A loop tyrosine, in the company of several other aromatic side chains, marks the binding site on this target, a bacterial peptidyl-prolyl cis-trans isomerase. The binder is a 94-residue miniprotein, and each mutant is compared with the working design, the best one so far. All structures and binding effects here are computed, and none is measured.

Target sequence: MSVATKGSTVKVHYTGKLKDGTVFDSSENREPLQFTVGDGNMIKGFDTAVSGMEVGQDKSITIPCAEAYGDKRDDMMIDVPVEQVPADIKPEVGMDLSIQNQQGQPVPVKVVHVDEQKITLDANHPLAGEDLVFDIKLVEVG

Starting binder: GSEEVEKAFEEFLRRLFGNEEEFEKLMEKLKRMPKYYEEMLEIYVETSQEMFEKRDELNPDQFFIVFVYYFMKRYKKKFGVSFALMMYFPLYYQ

Predicted complex (target, then binder):
């Protein structure tokens, strides 16, 4: 019987998405993810969902925002004059960029507004404020 | 290709995160998906080749920002998902 139990090494395919269907991570066009059930490397909800699955089984889980990355903060918006944007970059709303903080360290940001004078960047964690949906398929139990 | 290219790529990822803990989480994911690591390395190499001509046109800070911009575009084109979202891989604890 090919059932995932605690201590089983498994291979799973997964797709992580937001409630609106936006995919933030997927193994669909890659090799399946390999891990050992119960080894503490996966978030609990994902690990629990895989435990007891049979090979070939599909399952969907939702991780509430409070158990994921929490709420967005409104005060993490940064305005950057268009003159300071390198000419190669053509900013669009929804685009991911990297900027430097006062210490010269890269900070990932997302463009949320563009006009002729400035772009507005959101420095929140990219998954802040989101419930996370994972579709899981157990491919192999070794 | 080699150890030197891999070291440069991993240093690029480390710098991109700016946080050792988040970098280590990504590396743990990549250890479990070695084909994915190789595909990301290819994107890094392709981006480096594209950016080669621009190193004299951009100051070092601008160069890195523009490099990241092209890397993220190539990543999204290849995998269909945003790299920035993937940097914070929620499947791994902390």
């Amino acid at each position: 019987m090919s059932v995932a139990t605690k201590g089983s090494t498994v291979k799973v395919h997964y797709t992580g998405k937001l409630k609106d269907g936006t995919v933030f991570d997927s193994s669909e066009n890659r090799e399946p993810l390999q891990f050992t059930v119960g080894d503490g490397n996966m978030i609990k909800g994902f690990d629990t969902a895989v435990s007891g699955m049979e090979v070939g089984q599909d399952k969907s889980i939702t991780i509430p925002c409070a158990e994921a990355y929490g709420d967005k903060r409104d005060d993490m918006m940064i305005d950057v004059p268009v003159e300071q944007v390198p000419a190669d970059i053509k900013p669009e709303v929804g685009m991911d960029l990297s900027i430097q903080n006062q210490q010269g360290q890269p900070v990932p940001v997302k463009v949320v507004h563009v006009d002729e004078q400035k772009i507005t960047l959101d420095a929140n964690h990219p998954l802040a404020g989101e419930d996370l949906v994972f579709d899981i398929k157990l491919v192999e139990v070794g | 290709g080699s150890e030197e290219v891999e070291k440069a790529f991993e240093e690029f990822l480390r710098r991109l995160f700016g946080n050792e803990e988040e970098f280590e989480k990504l590396m743990e994911k990549l250890k479990r998906m070695p084909k994915y690591y190789e595909e990301m390395l290819e994107i890094y190499v392709e981006t480096s080749q594209e950016m080669f001509e621009k190193r004299d046109e951009l100051n070092p800070d601008q160069f890195f920002i523009v490099f990241v911009y092209y890397f993220m575009k190539r990543y999204k084109k290849k995998f269909g998902v945003s790299f920035a979202l993937m940097m914070y891989f929620p499947l791994y604890y902390q």

## Mutant 1

Is Arg15→Val expected to increase the binder's affinity for the target?

Result: No; little change is expected, and Arg15 stays. This first-helix arginine only grazes target Gln100 and Pro106, and valine still brushes Pro106, so there seems little to lose.

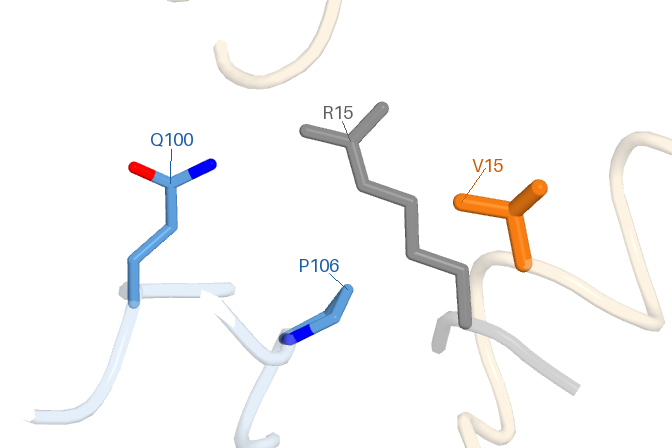
Arg15→Val near target Gln100 and Pro106, with the old side chain gray, the new one orange and target residues blue. Throughout, dashed lines are the polar contacts of just the one model drawn; the text counts only contacts that most of the models share.

## Mutant 2

Is Leu85→Ser predicted to harm or help the complex?

Result: It helps, and this becomes the working design. In the fifth helix, leucine rests against target Phe24, Pro126 and Leu127, whereas serine only skims the first two. Reduced contact does not explain a gain, though a smaller residue may let the helix settle better.

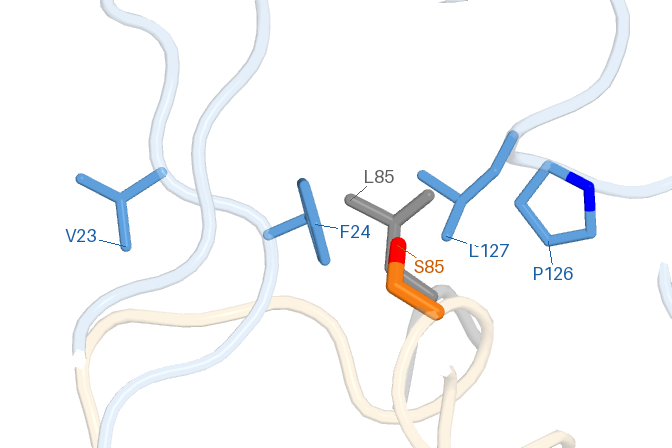
Leu85→Ser beside target Phe24, Pro126 and Leu127.

## Mutant 3

Does Glu39→Leu/Tyr69→Ile weaken predicted binding?

Result: Yes, greatly, and the pair is discarded. No reliable bound arrangement emerges. Binder Glu39 hardly reaches target Asn29, but binder Tyr69, in the fourth helix, lies against target Ile89, Met95 and Leu97. Isoleucine may be too short for that hydrophobic patch, although neither change is tested alone.

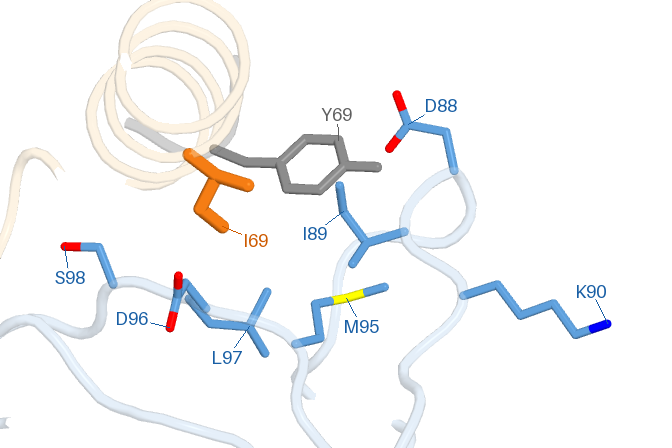
Binder Tyr69→Ile with target Ile89, Met95 and Leu97.

## Mutant 4

How does modelled binding shift, if at all, with Met33→Gln?

Result: It hardly shifts, so Met33 stays. This loop methionine touches target Arg30, Glu31 and Leu33. Glutamine keeps only Glu31 but hydrogen-bonds to its backbone, apparently an even trade.

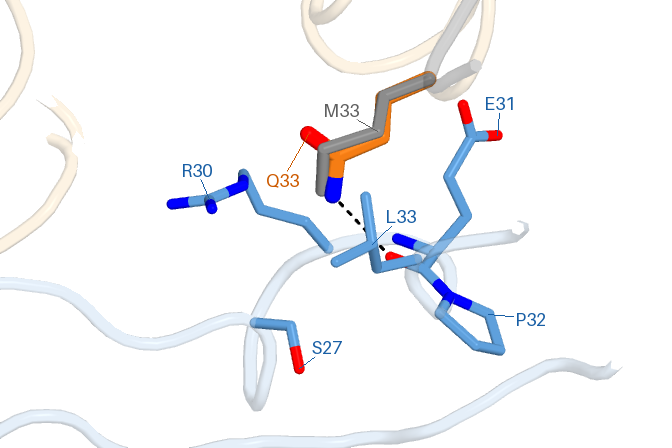
Met33→Gln near target Arg30, Glu31 and Leu33.

## Mutant 5

Might Glu39→Gln/Phe89→Met be expected to bind more poorly?

Result: Yes, poorer binding is expected, and neither change is kept. Position 39 remains peripheral. In the binder's final loop, Phe89 lightly touches target Asp25 and Tyr69, and methionine only Tyr69. Binder Arg32 loses a hydrogen bond to the target Gln34 backbone, but other bonds form, leaving the cause unclear.

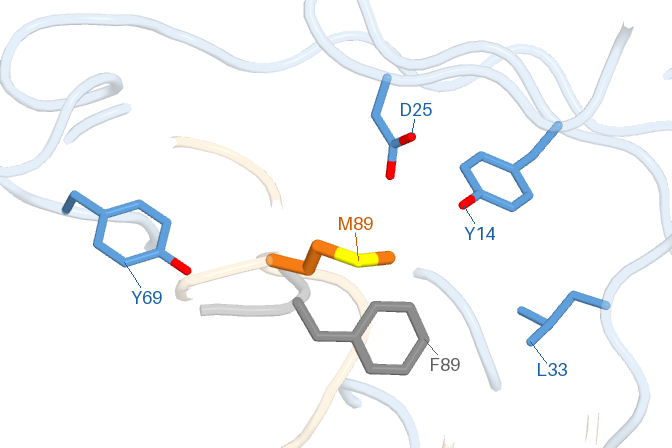
Phe89→Met near target Asp25 and Tyr69.

## Mutant 6

Is Met33→Leu/Lys54→Glu expected to increase affinity?

Result: No; a large decrease is expected, and both are dropped. The mutant finds no dependable placement on the target. Lys54, in the third helix, forms a salt bridge with target Asp88, which glutamate would probably repel. Branched leucine may also fit poorly beside target Glu31.

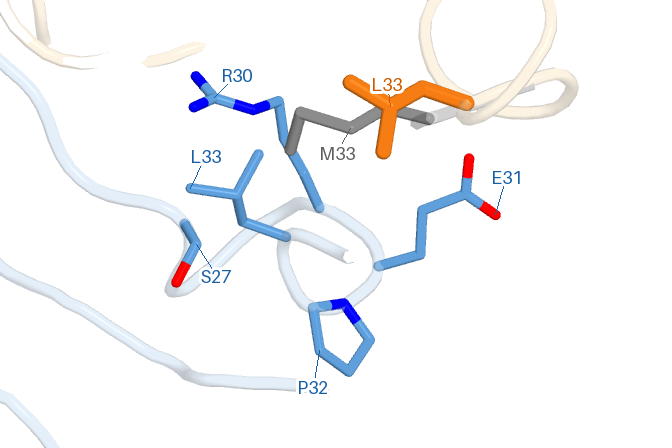
Met33→Leu with target Arg30, Glu31 and Leu33.

## Mutant 7

Is Met86→Ser harmful or helpful to the modelled complex?

Result: Helpful, and it joins the working design. In the fifth helix, methionine merely leans on target Asp25. Serine keeps that contact and adds a hydrogen bond, so its hydroxyl is plausibly the better partner for a carboxylate.

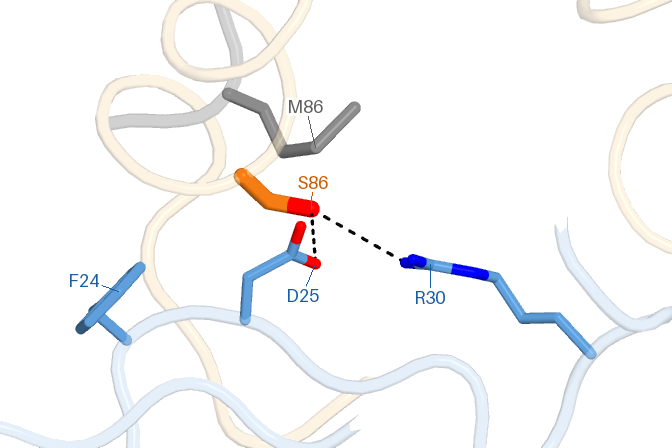
Met86→Ser beside target Asp25.

## Mutant 8

Does Val81→Tyr/Phe89→Ala make for a weaker predicted binder?

Result: No, a stronger one, and both are carried forward. At loop position 81, tyrosine retains valine's contacts with target Val23, Phe24 and Asp25, and reaches further to hydrogen-bond with Arg30 and the Ser26 backbone. Ala89 gives up the ring's current packing against target Phe24, Ile43 and Phe134, while its backbone bonds to target Tyr14. Either change could supply the gain.

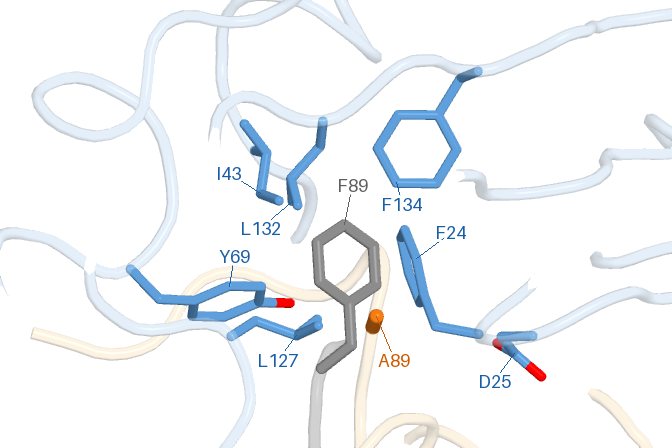
Phe89→Ala among target Phe24, Ile43 and Phe134.

## Mutant 9

Which way, if any, does predicted binding move with Val66→Lys/Ser82→Asp?

Result: It stays about level, and the working design stands. In the fourth helix, Lys66 loses valine's contact with target Pro86 and gains a salt bridge to target Asp88, while binder Lys54 loses its own. Asp82 replaces a hydrogen bond to target Asp96 with a like-charge encounter, but pairs with target Lys110. Gains and losses seem to cancel.

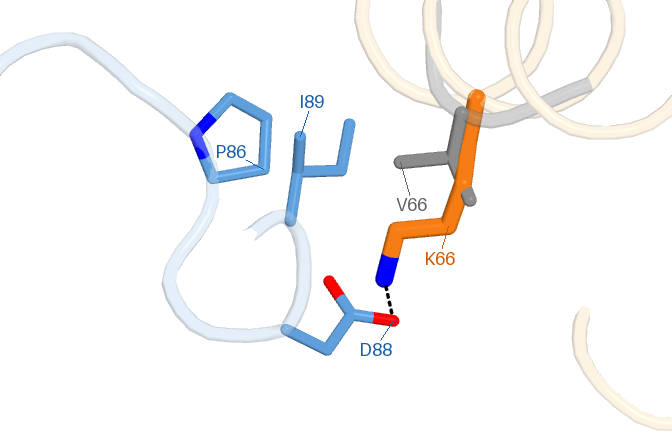
Val66→Lys near target Pro86 and Asp88.

## Mutant 10

Might Tyr36→Ser/Glu39→Asp be expected to bind less well?

Result: Yes, weaker binding is expected, so both are set aside. Third-helix Tyr36 lies against target Arg30, and its backbone bonds to target Glu31; serine scarcely reaches either. Asp39 loses an already faint contact. The missing ring is the likelier cause, though it is not isolated.

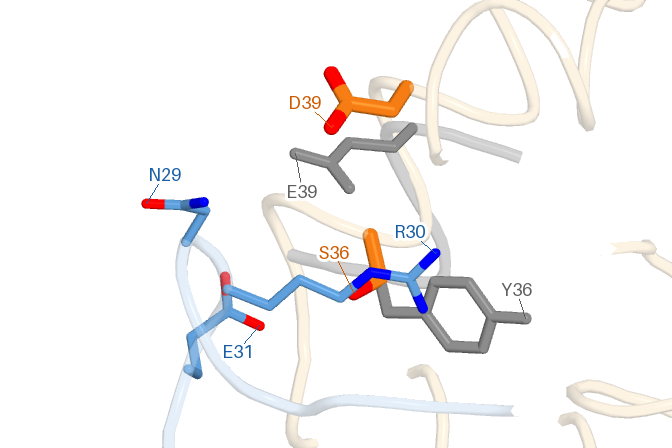
Tyr36→Ser/Glu39→Asp near target Asn29, Arg30 and Glu31.

## Mutant 11

Is Glu28→Lys expected to raise affinity?

Result: No; about the same affinity is expected, and Glu28 remains. This second-helix glutamate just brushes target Asn41, and lysine makes no lasting contact, so charge here probably matters little.

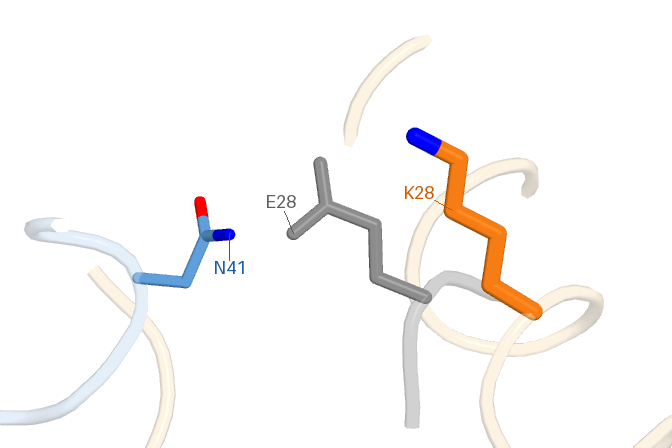
Glu28→Lys near target Asn41.

## Mutant 12

Is Tyr81→Ser/Ser86→Leu predicted to be harmful or helpful?

Result: Very harmful, and neither is retained. Ser81 only grazes target Phe24 and Arg30, forfeiting tyrosine's packing and both hydrogen bonds. Leu86 loses touch with target Asp25. Both changes loosen the hold on one stretch of the target, which may explain the large loss.

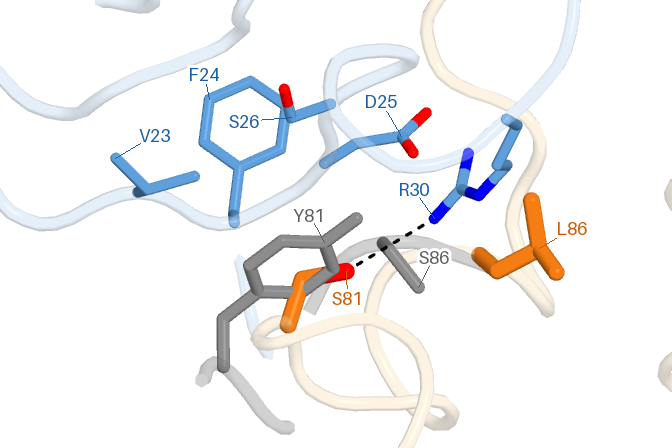
Tyr81→Ser/Ser86→Leu along target Val23 to Ser26 and Arg30.

## Mutant 13

Does Arg32→Ala/Tyr81→Arg weaken modelled binding?

Result: Yes, sharply, and the pair is rejected. In the second helix, Ala32 loses arginine's contact with target Leu33 and its bond to the target Gln34 backbone. Arg81 gains a salt bridge to target Asp25, but sacrifices the ring's packing and brings positive charge near target Arg30. The new bridge apparently cannot cover these costs.

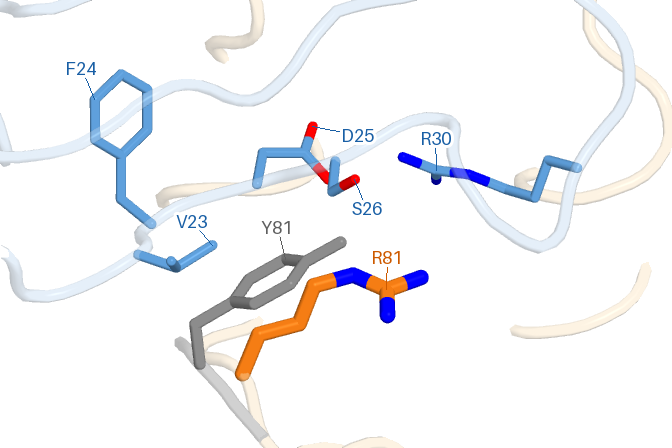
Tyr81→Arg near target Phe24, Asp25 and Arg30.

## Mutant 14

How does predicted binding respond to Met33→Gln/Ala84→Leu?

Result: It shifts upward, and both enter the working design. Gln33 again bonds to the target Glu31 backbone. In the fifth helix, Leu84 keeps alanine's contacts with target Asp96 and Pro126, reaches Pro108, and adds a backbone hydrogen bond to Asp96. Gln33 alone was neutral in an earlier design, which suggests that leucine's extra hydrophobic reach matters more.

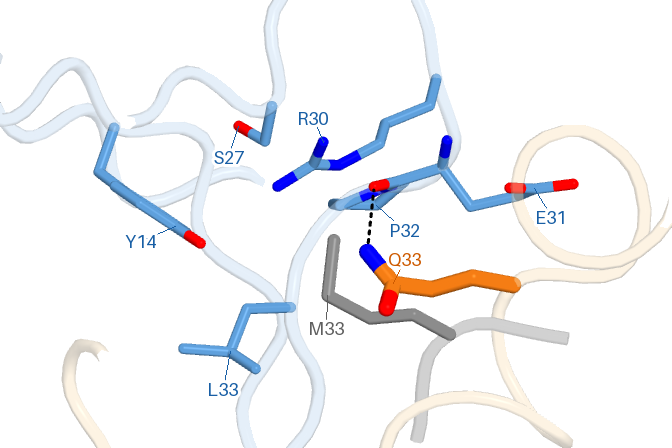
Met33→Gln with target Ser27, Glu31 and Leu33.

## Mutant 15

Might Arg32→Asn be expected to bind more poorly?

Result: No; binding should be similar, and Arg32 is kept. Both side chains rest against target Gln34, so length and charge seem dispensable here. This hints that position 81 mattered more in mutant 13, although alanine, unlike asparagine, lost contact altogether.

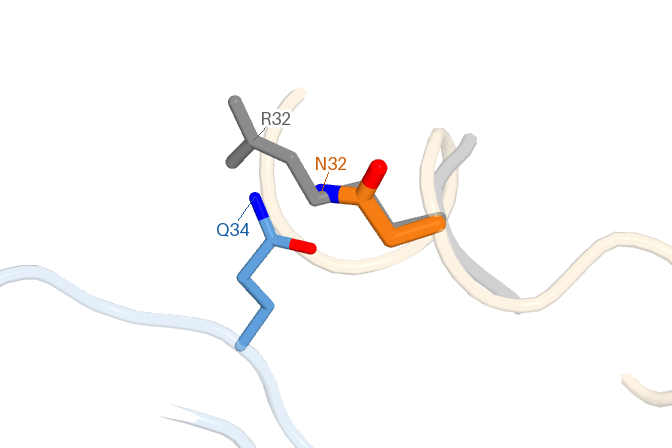
Arg32→Asn beside target Gln34.

## Mutant 16

Is Leu26→Ile/Tyr92→Asp expected to increase affinity?

Result: Yes, an increase is expected, and both are adopted. Second-helix position 26 has no stable target contact either way. In the final loop, Asp92 preserves tyrosine's backbone bond to target Asn41 and its contacts with target Met42 and Ile43. These unchanged contacts do not explain the gain, though binder Tyr36 and Tyr81 both pick up hydrogen bonds to target Arg30.

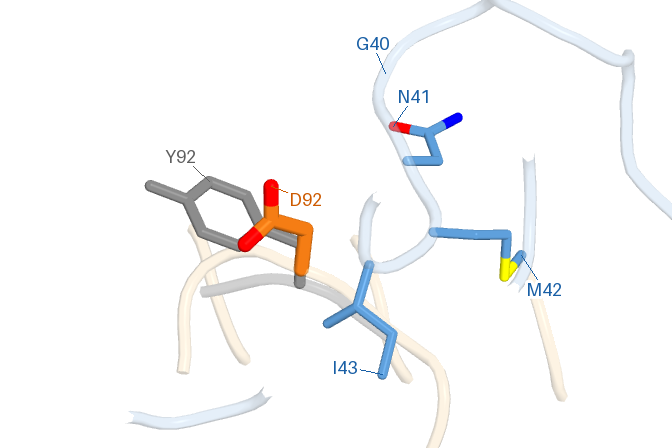
Tyr92→Asp beside target Asn41, Met42 and Ile43.

## What the target wants

Mutant 16 is the best design overall, predicted to bind far better than the start. It carries Leu26→Ile/Met33→Gln/Val81→Tyr/Ala84→Leu/Leu85→Ser/Met86→Ser/Phe89→Ala/Tyr92→Asp.

Final binder: GSEEVEKAFEEFLRRLFGNEEEFEKIMEKLKRQPKYYEEMLEIYVETSQEMFEKRDELNPDQFFIVFVYYFMKRYKKKFGYSFLSSMYAPLDYQ

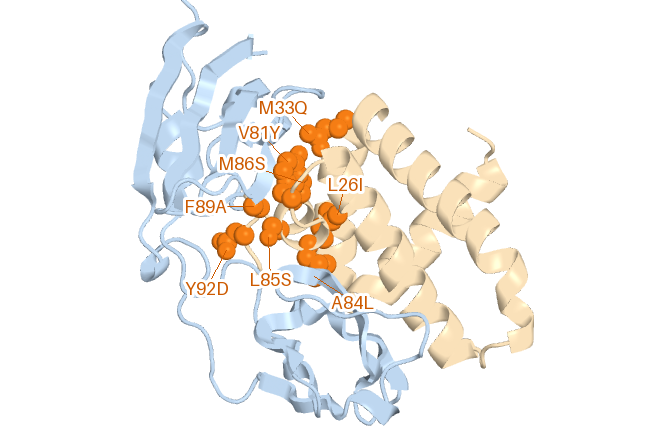
The whole final complex, with the target pale blue, the binder pale orange and side chains that differ from the start as orange spheres.

The predictions favor tyrosines at binder positions 36 and 81, able to pack and hydrogen-bond around target Arg30, and another at 69 against target Ile89, Met95 and Leu97. They also favor lysine at 54 opposite target Asp88 and leucine at 84 against target Pro108 and Pro126. Much of this evidence comes from paired changes.

The clearest single-change preferences are for serine at 85, near target Phe24, and at 86, where it bonds to target Asp25. In the final loop, Ala89 and Asp92 are accommodated, while the unchanged Pro90 nestles against target Phe46 and Phe134. Binder positions 15, 28 and 32 appear more tolerant.

The predictions argue against shrinking the three tyrosines, restoring bulky hydrophobic residues at 85 or 86, or placing like charges opposite target Asp88 or Arg30.